Q: How does this 69-residue minibinder sit on its target, a DUF4398 domain-containing protein from Bacteroidota?

Target: MRPTILTLLFFSVTFVVKAQSSNCNMSVTYSEMAFETYKKAYKTSDQDEMTVLLKKAVEESEQASAYALICNCQIAKNYALNAVTFGKKATKESDISEAKKLSKQAMNMSLDVMTATPNCKQ

Starting binder: VPFLDRDFLKRIILELLKRNGFSLREVVQILQELIDEAVKDDQGQQGGQDREEARKLMREVLMEVYLEV

Predicted complex (target, then binder):
């Protein structure tokens, strides 16, 4: 079972570069960017840097939501808007530990955009 | 999902990261295909529950790996 799964995994890698709808692909792109930006915010110990990164990540999640809407992917749009909500709450949070918890939740929502988008209309 | 455990997924994710050129979206796509293959014989309501459980585990392991590096 596991060796068969690994064999299919290697074979499936060649299909990862398939052409995708540009609007759906842009939603994934912005969610991937937001994920990395929320991760940087999660990892920094500098609260001023964290605030700058969270604001940038929120903008990226907003773009992901807009492209998910254009792409008719309601589930991905909702995940991206949840990331916006968590990111905005993190930006307002004065307790850096709570802000990091909220940034991690935004990372989870950004992953959910990536997992949901391939199942949408393409 | 009985076939997919945390250690196996973590090993796969770390192996994919060692290969040049794999982005987060590519890793996510590969893991989704792995899950689809692992649960393809589970039909109906049980297959849906196994898929959701596997997706949740995938999310947890991806977060663990990407926050560690």
């Amino acid at each position: 079972m596991r060796p068969t799964i690994l064999t299919l995994l290697f074979f499936s890698v060649t299909f990862v570069v398939k052409a995708q709808s540009s609007n759906c692909n842009m939603s994934v792109t912005y969610s991937e960017m937001a994920f990395e930006t929320y991760k940087k915010a999660y990892k920094t110990s500098d609260q001023d840097e964290m605030t700058v990164l969270l604001k940038k990540a929120v903008e990226e999640s907003e773009q992901a939501s807009a492209y998910a809407l254009i792409c008719n992917c309601q589930i991905a749009k909702n995940y991206a808007l949840n990331a916006v909500t968590f990111g905005k709450k993190a930006t307002k949070e004065s307790d850096i530990s709570e802000a990091k918890k909220l940034s991690k939740q935004a990372m989870n929502m950004s992953l959910d955009v990536m997992t949901a988008t391939p199942n949408c209309k393409q | 999902v009985p076939f997919l455990d945390r250690d196996f997924l973590k090993r796969i994710i770390l192996e994919l990261l060692k290969r040049n050129g794999f982005s987060l979206r590519e890793v996510v796509q590969i893991l989704q295909e792995l899950i689809d293959e692992a649960v393809k014989d589970d039909q109906g309501q049980q297959g849906g529950q196994d898929r959701e459980e596997a997706r949740k585990l995938m999310r947890e392991v991806l977060m663990e790996v990407y926050l560690e590096v």

A: Mainly through its second and third helices. On helix 2, L24 and V28 lie against a patch around target M114, and R25 pairs with target E32. On helix 3, R55 and R59 form salt bridges with target D112, while L62, M63, Y66 and L67 cover a stretch including target L111, M107, F35 and Y42.

All structures and binding outcomes here come from prediction, not measurement. Each candidate is compared with the reference, the best design so far.

Q: What do I30→T and M63→L do together?

A: The predicted effect is neutral, so the starting design remains the reference. In helix 2, the smaller, polar threonine gives up isoleucine's contacts with target V13 and V16. In helix 3, leucine keeps methionine's contacts with target F35, M107, N108 and L111, missing only K104, which suggests that it is a reasonable hydrophobic substitute.

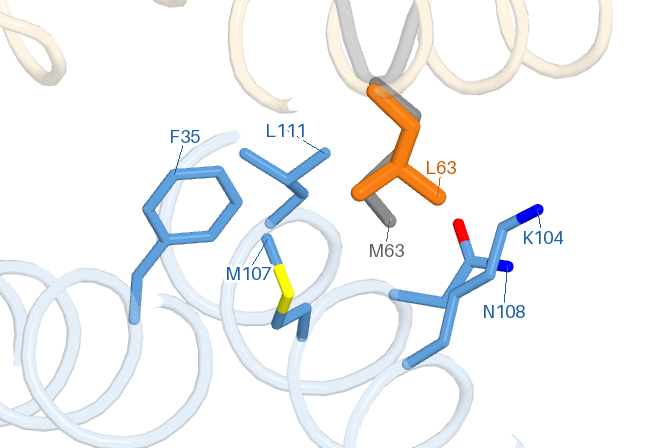
M63→L beside target F35, M107 and L111, with the old side chain gray, the new one orange and target residues blue. Dashes in these pictures mark polar contacts in a single prediction; the text goes by what most predictions agree on, which may be fewer bonds.

Q: What about V28→Y in helix 2?

A: Its predicted effect is negative. Valine rests against target M114 and T115, whereas with tyrosine the binder cannot be placed reliably. A large aromatic ring may not fit the space.

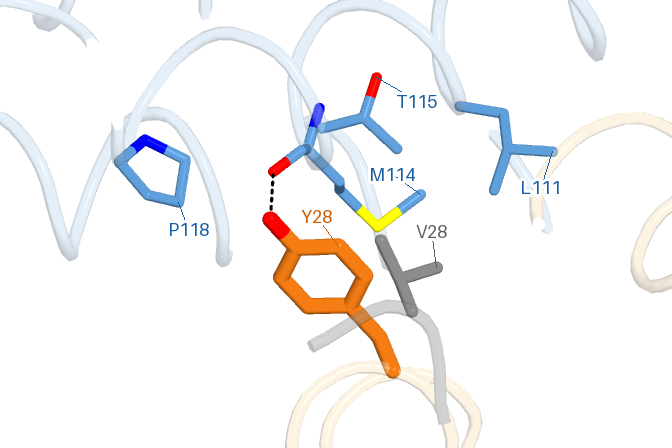
V28→Y with target L111, M114, T115 and P118.

Q: And R25→K with R55→M?

A: This pair is neutral in the prediction and is not kept. Lysine 25 retains the hydrogen bond to target T29 but loses the salt bridge to E32. Methionine 55 still touches target T115 but has no charge to pair with D112. New contacts, from binder S23 to target E32 and binder R59 to target T115, may compensate.

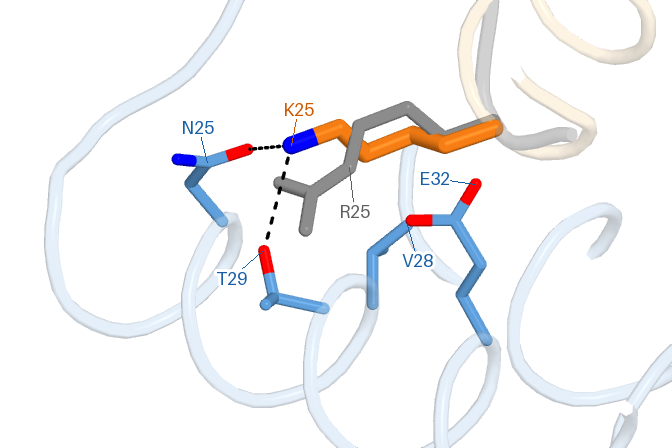
R25→K with target V28, T29 and E32.

Q: How does D5→Y fare alongside L24→H?

A: The predicted effect is negative, and no dependable binding arrangement emerges. In the reference, loop residue D5 pairs with target R2, and L24 nestles against target E32, F35, L111 and M114. Polar histidine may suit that largely hydrophobic patch poorly, though either change could be responsible.

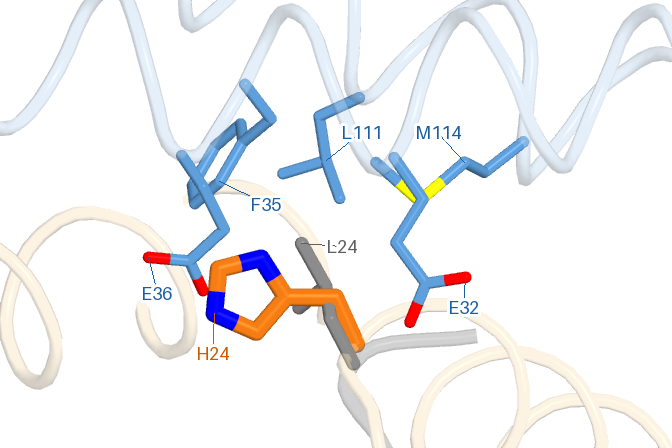
L24→H with target E32, F35, L111 and M114.

Q: What happens with F3→Y in the N-terminal loop?

A: The prediction is neutral, and F3 stays. Phenylalanine only grazes target R2, and tyrosine finds no lasting partner. Backbone hydrogen bonds to target K39 and K43 also disappear, at no evident cost.

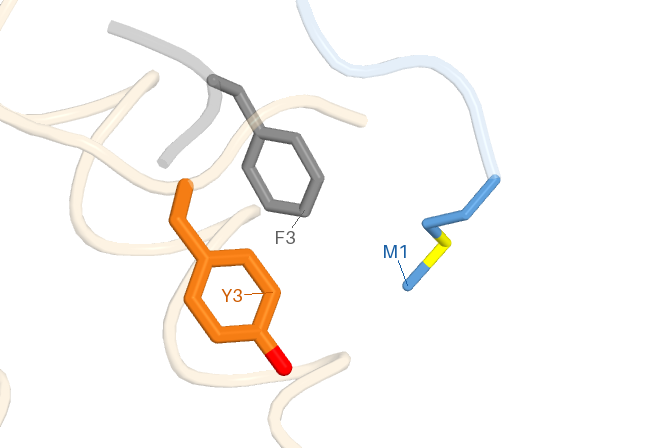
F3→Y with target M1.

Q: What about L62→I in helix 3?

A: The predicted effect is positive, and this candidate becomes the reference. Both side chains lean on target L111. Isoleucine branches closer to the backbone and may fit differently, but the contacts do not explain the gain: elsewhere, binder L24 loses target L111 and binder Y66 loses its backbone hydrogen bond to target K39.

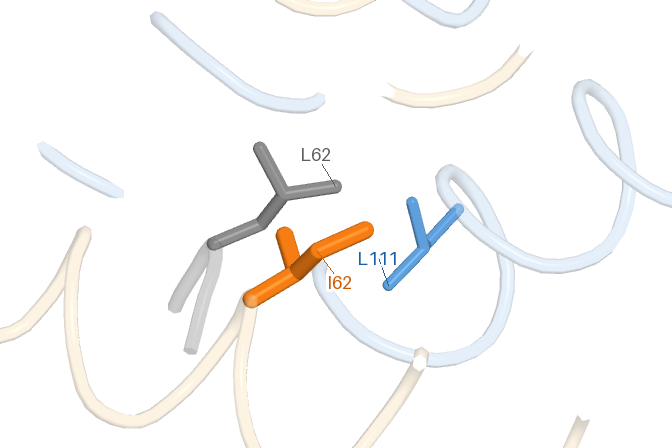
L62→I with target L111.

Q: And R59→I with E68→A?

A: Their predicted effect is strongly positive, so both join I62 in the new reference. Arginine 59 touches target L111 and forms a salt bridge with D112; isoleucine lies against both without a charge. Binder R55 gains hydrogen bonds to target Y79 and T115, and binder L24 regains target L111, although M63 sheds some contacts.

Loop position 68 only brushes target K43 either way. Hydrophobic packing at 59, with a better-placed R55, is a plausible explanation, but neither change is tested alone.

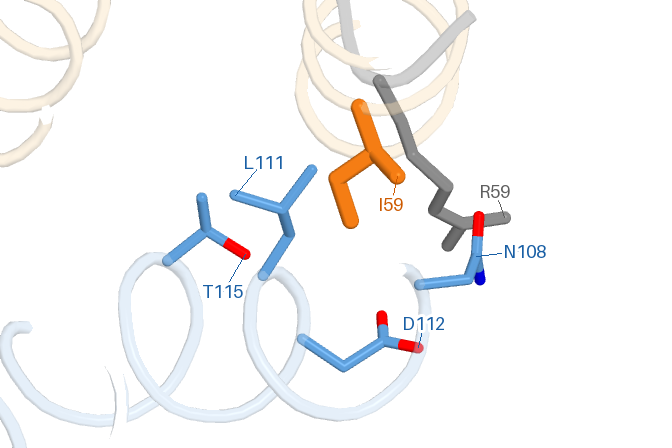
R59→I with target N108, L111, D112 and T115.

Q: What comes of R55→D with I59→R?

A: A negative predicted effect. Arginine 59 recovers its salt bridge to target D112, but aspartate 55 holds none of R55's contacts with target Y79, D112 and T115. Binder K56 also loses its bridge to target D112. An acid near that acidic residue is probably unfavorable, although the two changes cannot be separated here.

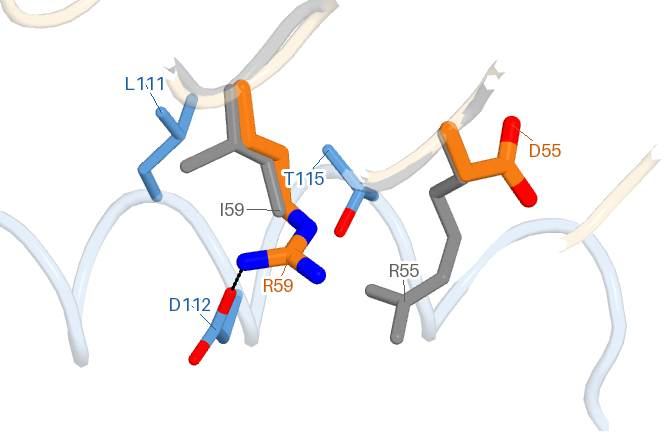
R55→D and I59→R with target L111, D112 and T115, the old binder overlaid on the new pose.

Q: What does I59→K do alone?

A: It has a negative predicted effect. Lysine keeps isoleucine's contacts with target L111 and D112 and adds a salt bridge to the latter, yet binder R55 loses its hydrogen bonds to target Y79 and T115. A positive charge at 59 may compete with R55, so the added bridge could cost more than it brings.

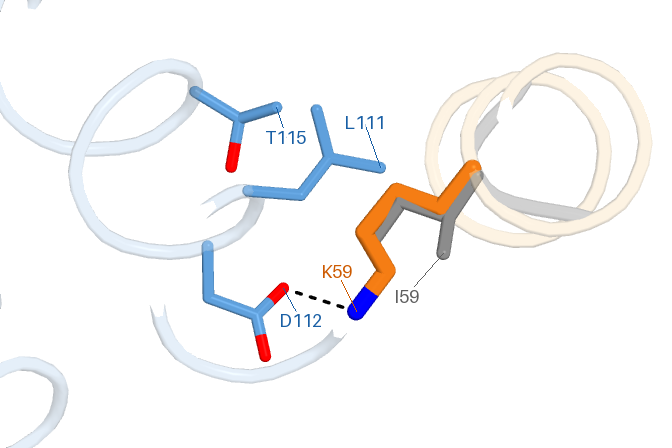
I59→K with target L111, D112 and T115, the old binder overlaid on the new pose.

Q: How about K18→R with R55→E?

A: The effect is predicted to be strongly negative. Position 18, in helix 1, has no stable contact with the target before or after. Glutamate 55 merely skims target T115 and N119, giving up arginine's hydrogen bonds and salt bridge, while binder K56 and I59 lose contacts with target D112. The charge reversal is the likelier cause.

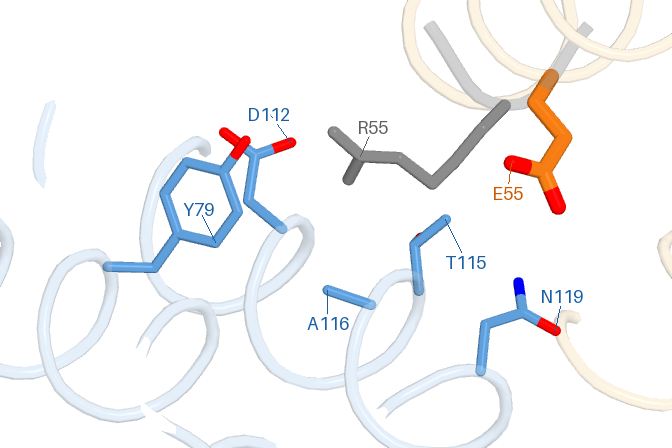
R55→E with target Y79, D112, T115 and N119.

Q: What does L24→V do in helix 2?

A: Its predicted effect is strongly negative. Valine still meets target E32, F35 and M114 but no longer reaches L111, and contacts gained elsewhere do not make up the difference. Leucine probably fills this patch better. The missing contact alone is an incomplete explanation, since it also disappears with L62→I.

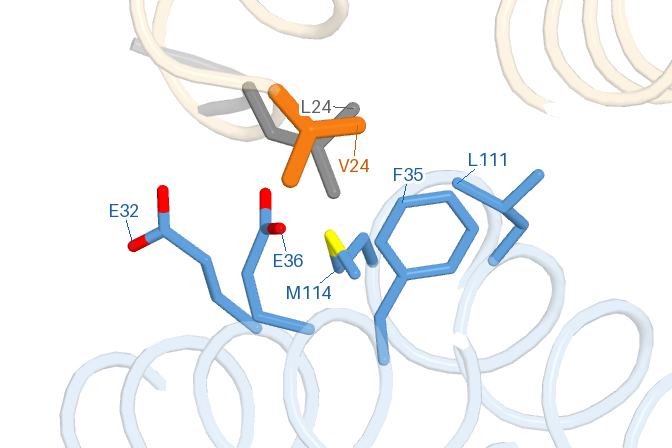
L24→V with target E32, F35, L111 and M114.

Q: And I59→K together with V69→D?

A: The predicted effect is negative, as for I59→K alone. Lysine again pairs with target D112 while binder R55 loses its hydrogen bonds to target Y79 and T115. At the binder's tail, aspartate 69 keeps valine's backbone hydrogen bond to target K43, so it probably contributes little to the result.

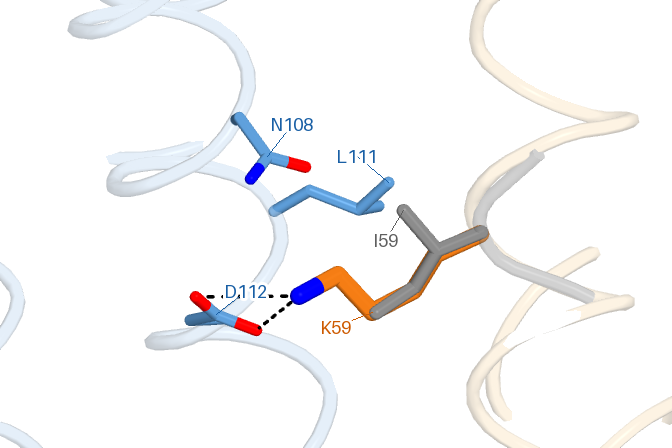
I59→K with target N108, L111 and D112, the old binder overlaid on the new pose.

Q: How does Y66→W fare in helix 3?

A: It comes out neutral in the prediction, and the reference keeps tyrosine. Either ring rests on target F35, and tryptophan adds a backbone hydrogen bond to target K39. The site seems to accept a larger aromatic without rewarding it.

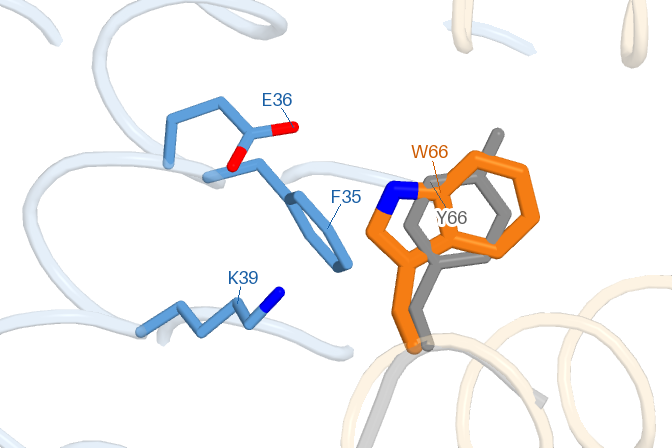
Y66→W with target F35, E36 and K39, the old binder overlaid on the new pose.

Q: What about its neighbor, L67→I?

A: The predicted effect is neutral, so L67 stays. Both isomers touch target Y42, K104 and M107, suggesting that either hydrophobic shape serves. A backbone hydrogen bond to target K43 shifts from binder position 69 to 67.

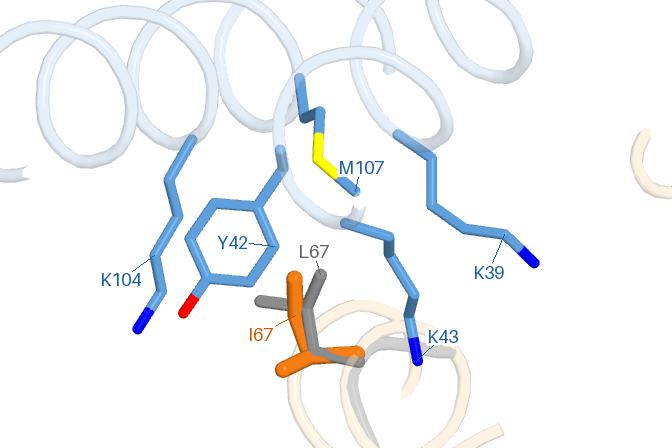
L67→I with target Y42, K43, K104 and M107.

Q: What if L24→V and L67→I are combined?

A: Together they have a negative predicted effect. Valine 24 again falls short of target L111, while isoleucine 67 keeps target Y42 and M107 but loses K104. The single changes point to valine as the liability. Why the pair suffers less than L24→V alone is unclear from the contacts.

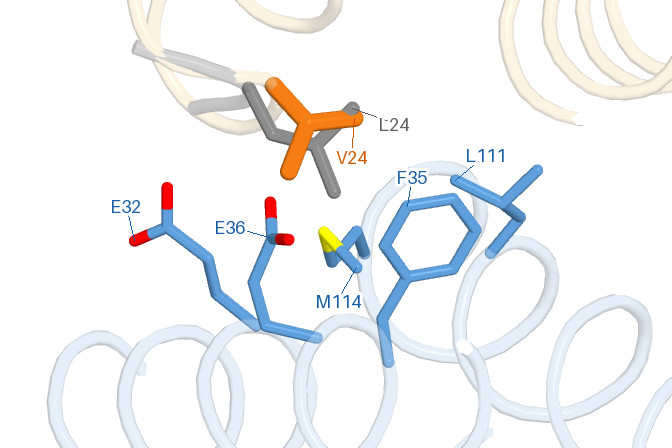
L24→V with target F35, E36, L111 and M114.

Q: What happens with V28→A?

A: The predicted effect is strongly negative. Valine sits against target M114, and the alanine candidate yields no trustworthy placement. Since tyrosine also does worse here, the site appears to need a compact hydrophobic group with more bulk than a methyl.

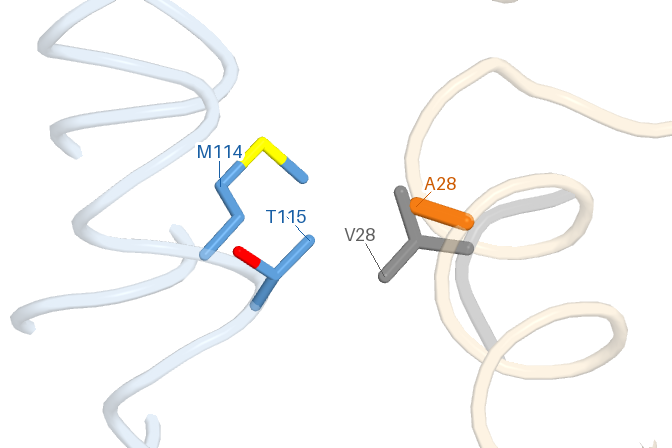
V28→A with target M114 and T115, the variant overlaid on the earlier design's pose.

Q: And R55→L with V69→D?

A: This pair has a strongly negative predicted effect. Leucine 55 touches target T115 but cannot supply arginine's hydrogen bonds or salt bridge, and binder K56 and I59 lose contacts with target D112. Aspartate 69 now only grazes target K43, where valine makes a backbone hydrogen bond.

Losing R55 is the likelier cause. The neutral candidate with R55→M still has R59 to pair with target D112, which may explain the contrast.

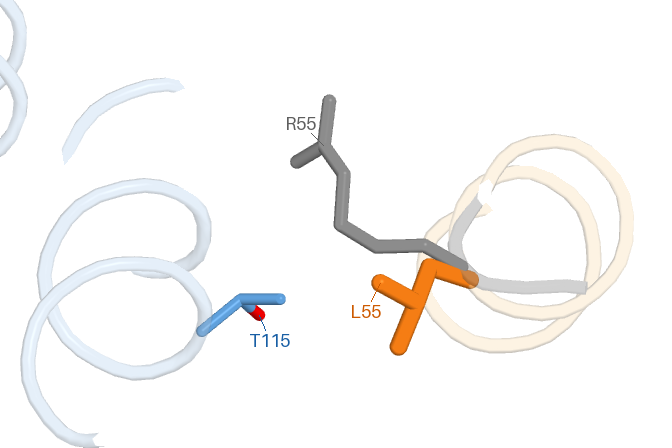
R55→L with target T115, the old binder overlaid on the new pose.

Q: What does M63→H do?

A: Its effect is predicted to be strongly negative. Methionine lies across target K104, M107 and L111, while histidine leaves the binder's position uncertain. A rigid, polar ring probably matches this surface poorly, whereas hydrophobic leucine is tolerated in an earlier pair.

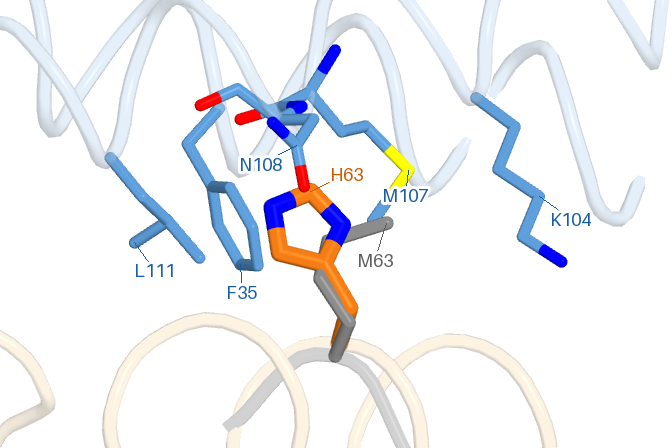
M63→H with target F35, K104, M107 and L111, the variant overlaid on the earlier design's pose.

Q: Which design is best overall?

A: The one carrying R59→I, L62→I and E68→A. Its modelled interface is confident, and their combined predicted effect relative to the start is strongly positive.

Final binder: VPFLDRDFLKRIILELLKRNGFSLREVVQILQELIDEAVKDDQGQQGGQDREEARKLMIEVIMEVYLAV

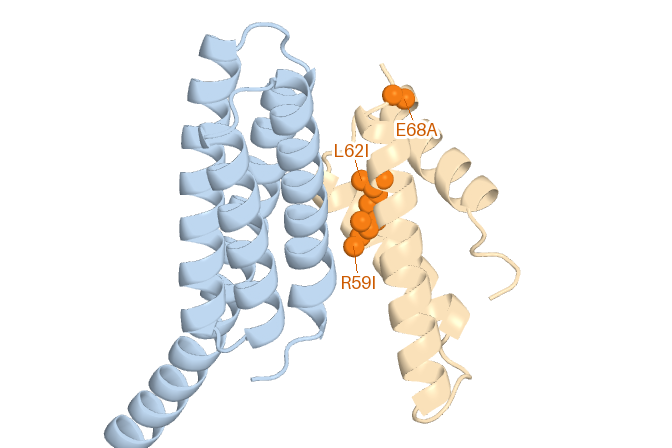
The final complex, with the target pale blue, the binder pale orange and side chains that differ from the start as orange spheres.

Q: What does this target want from a binder?

A: The predictions favor closely fitted hydrophobic side chains bordered by positive charges. On helix 2, that means leucine at 24 against target F35, L111 and M114, and valine at 28 against target M114, with binder R25 pairing with target E32.

On helix 3, they favor isoleucines at 59 and 62 over target L111, and a nonpolar chain such as methionine at 63. Tyrosine or tryptophan serves at 66 against target F35, as does leucine or isoleucine at 67 against target Y42 and M107. With isoleucine at 59, they favor arginine at 55 to link target Y79, D112 and T115, although every replacement of R55 comes with a second change.

They argue against shrinking 24 or 28, a bulky ring at 28, histidine at 63 and lysine at 59. The paired changes also caution against histidine at 24, and against an acid or leucine at 55.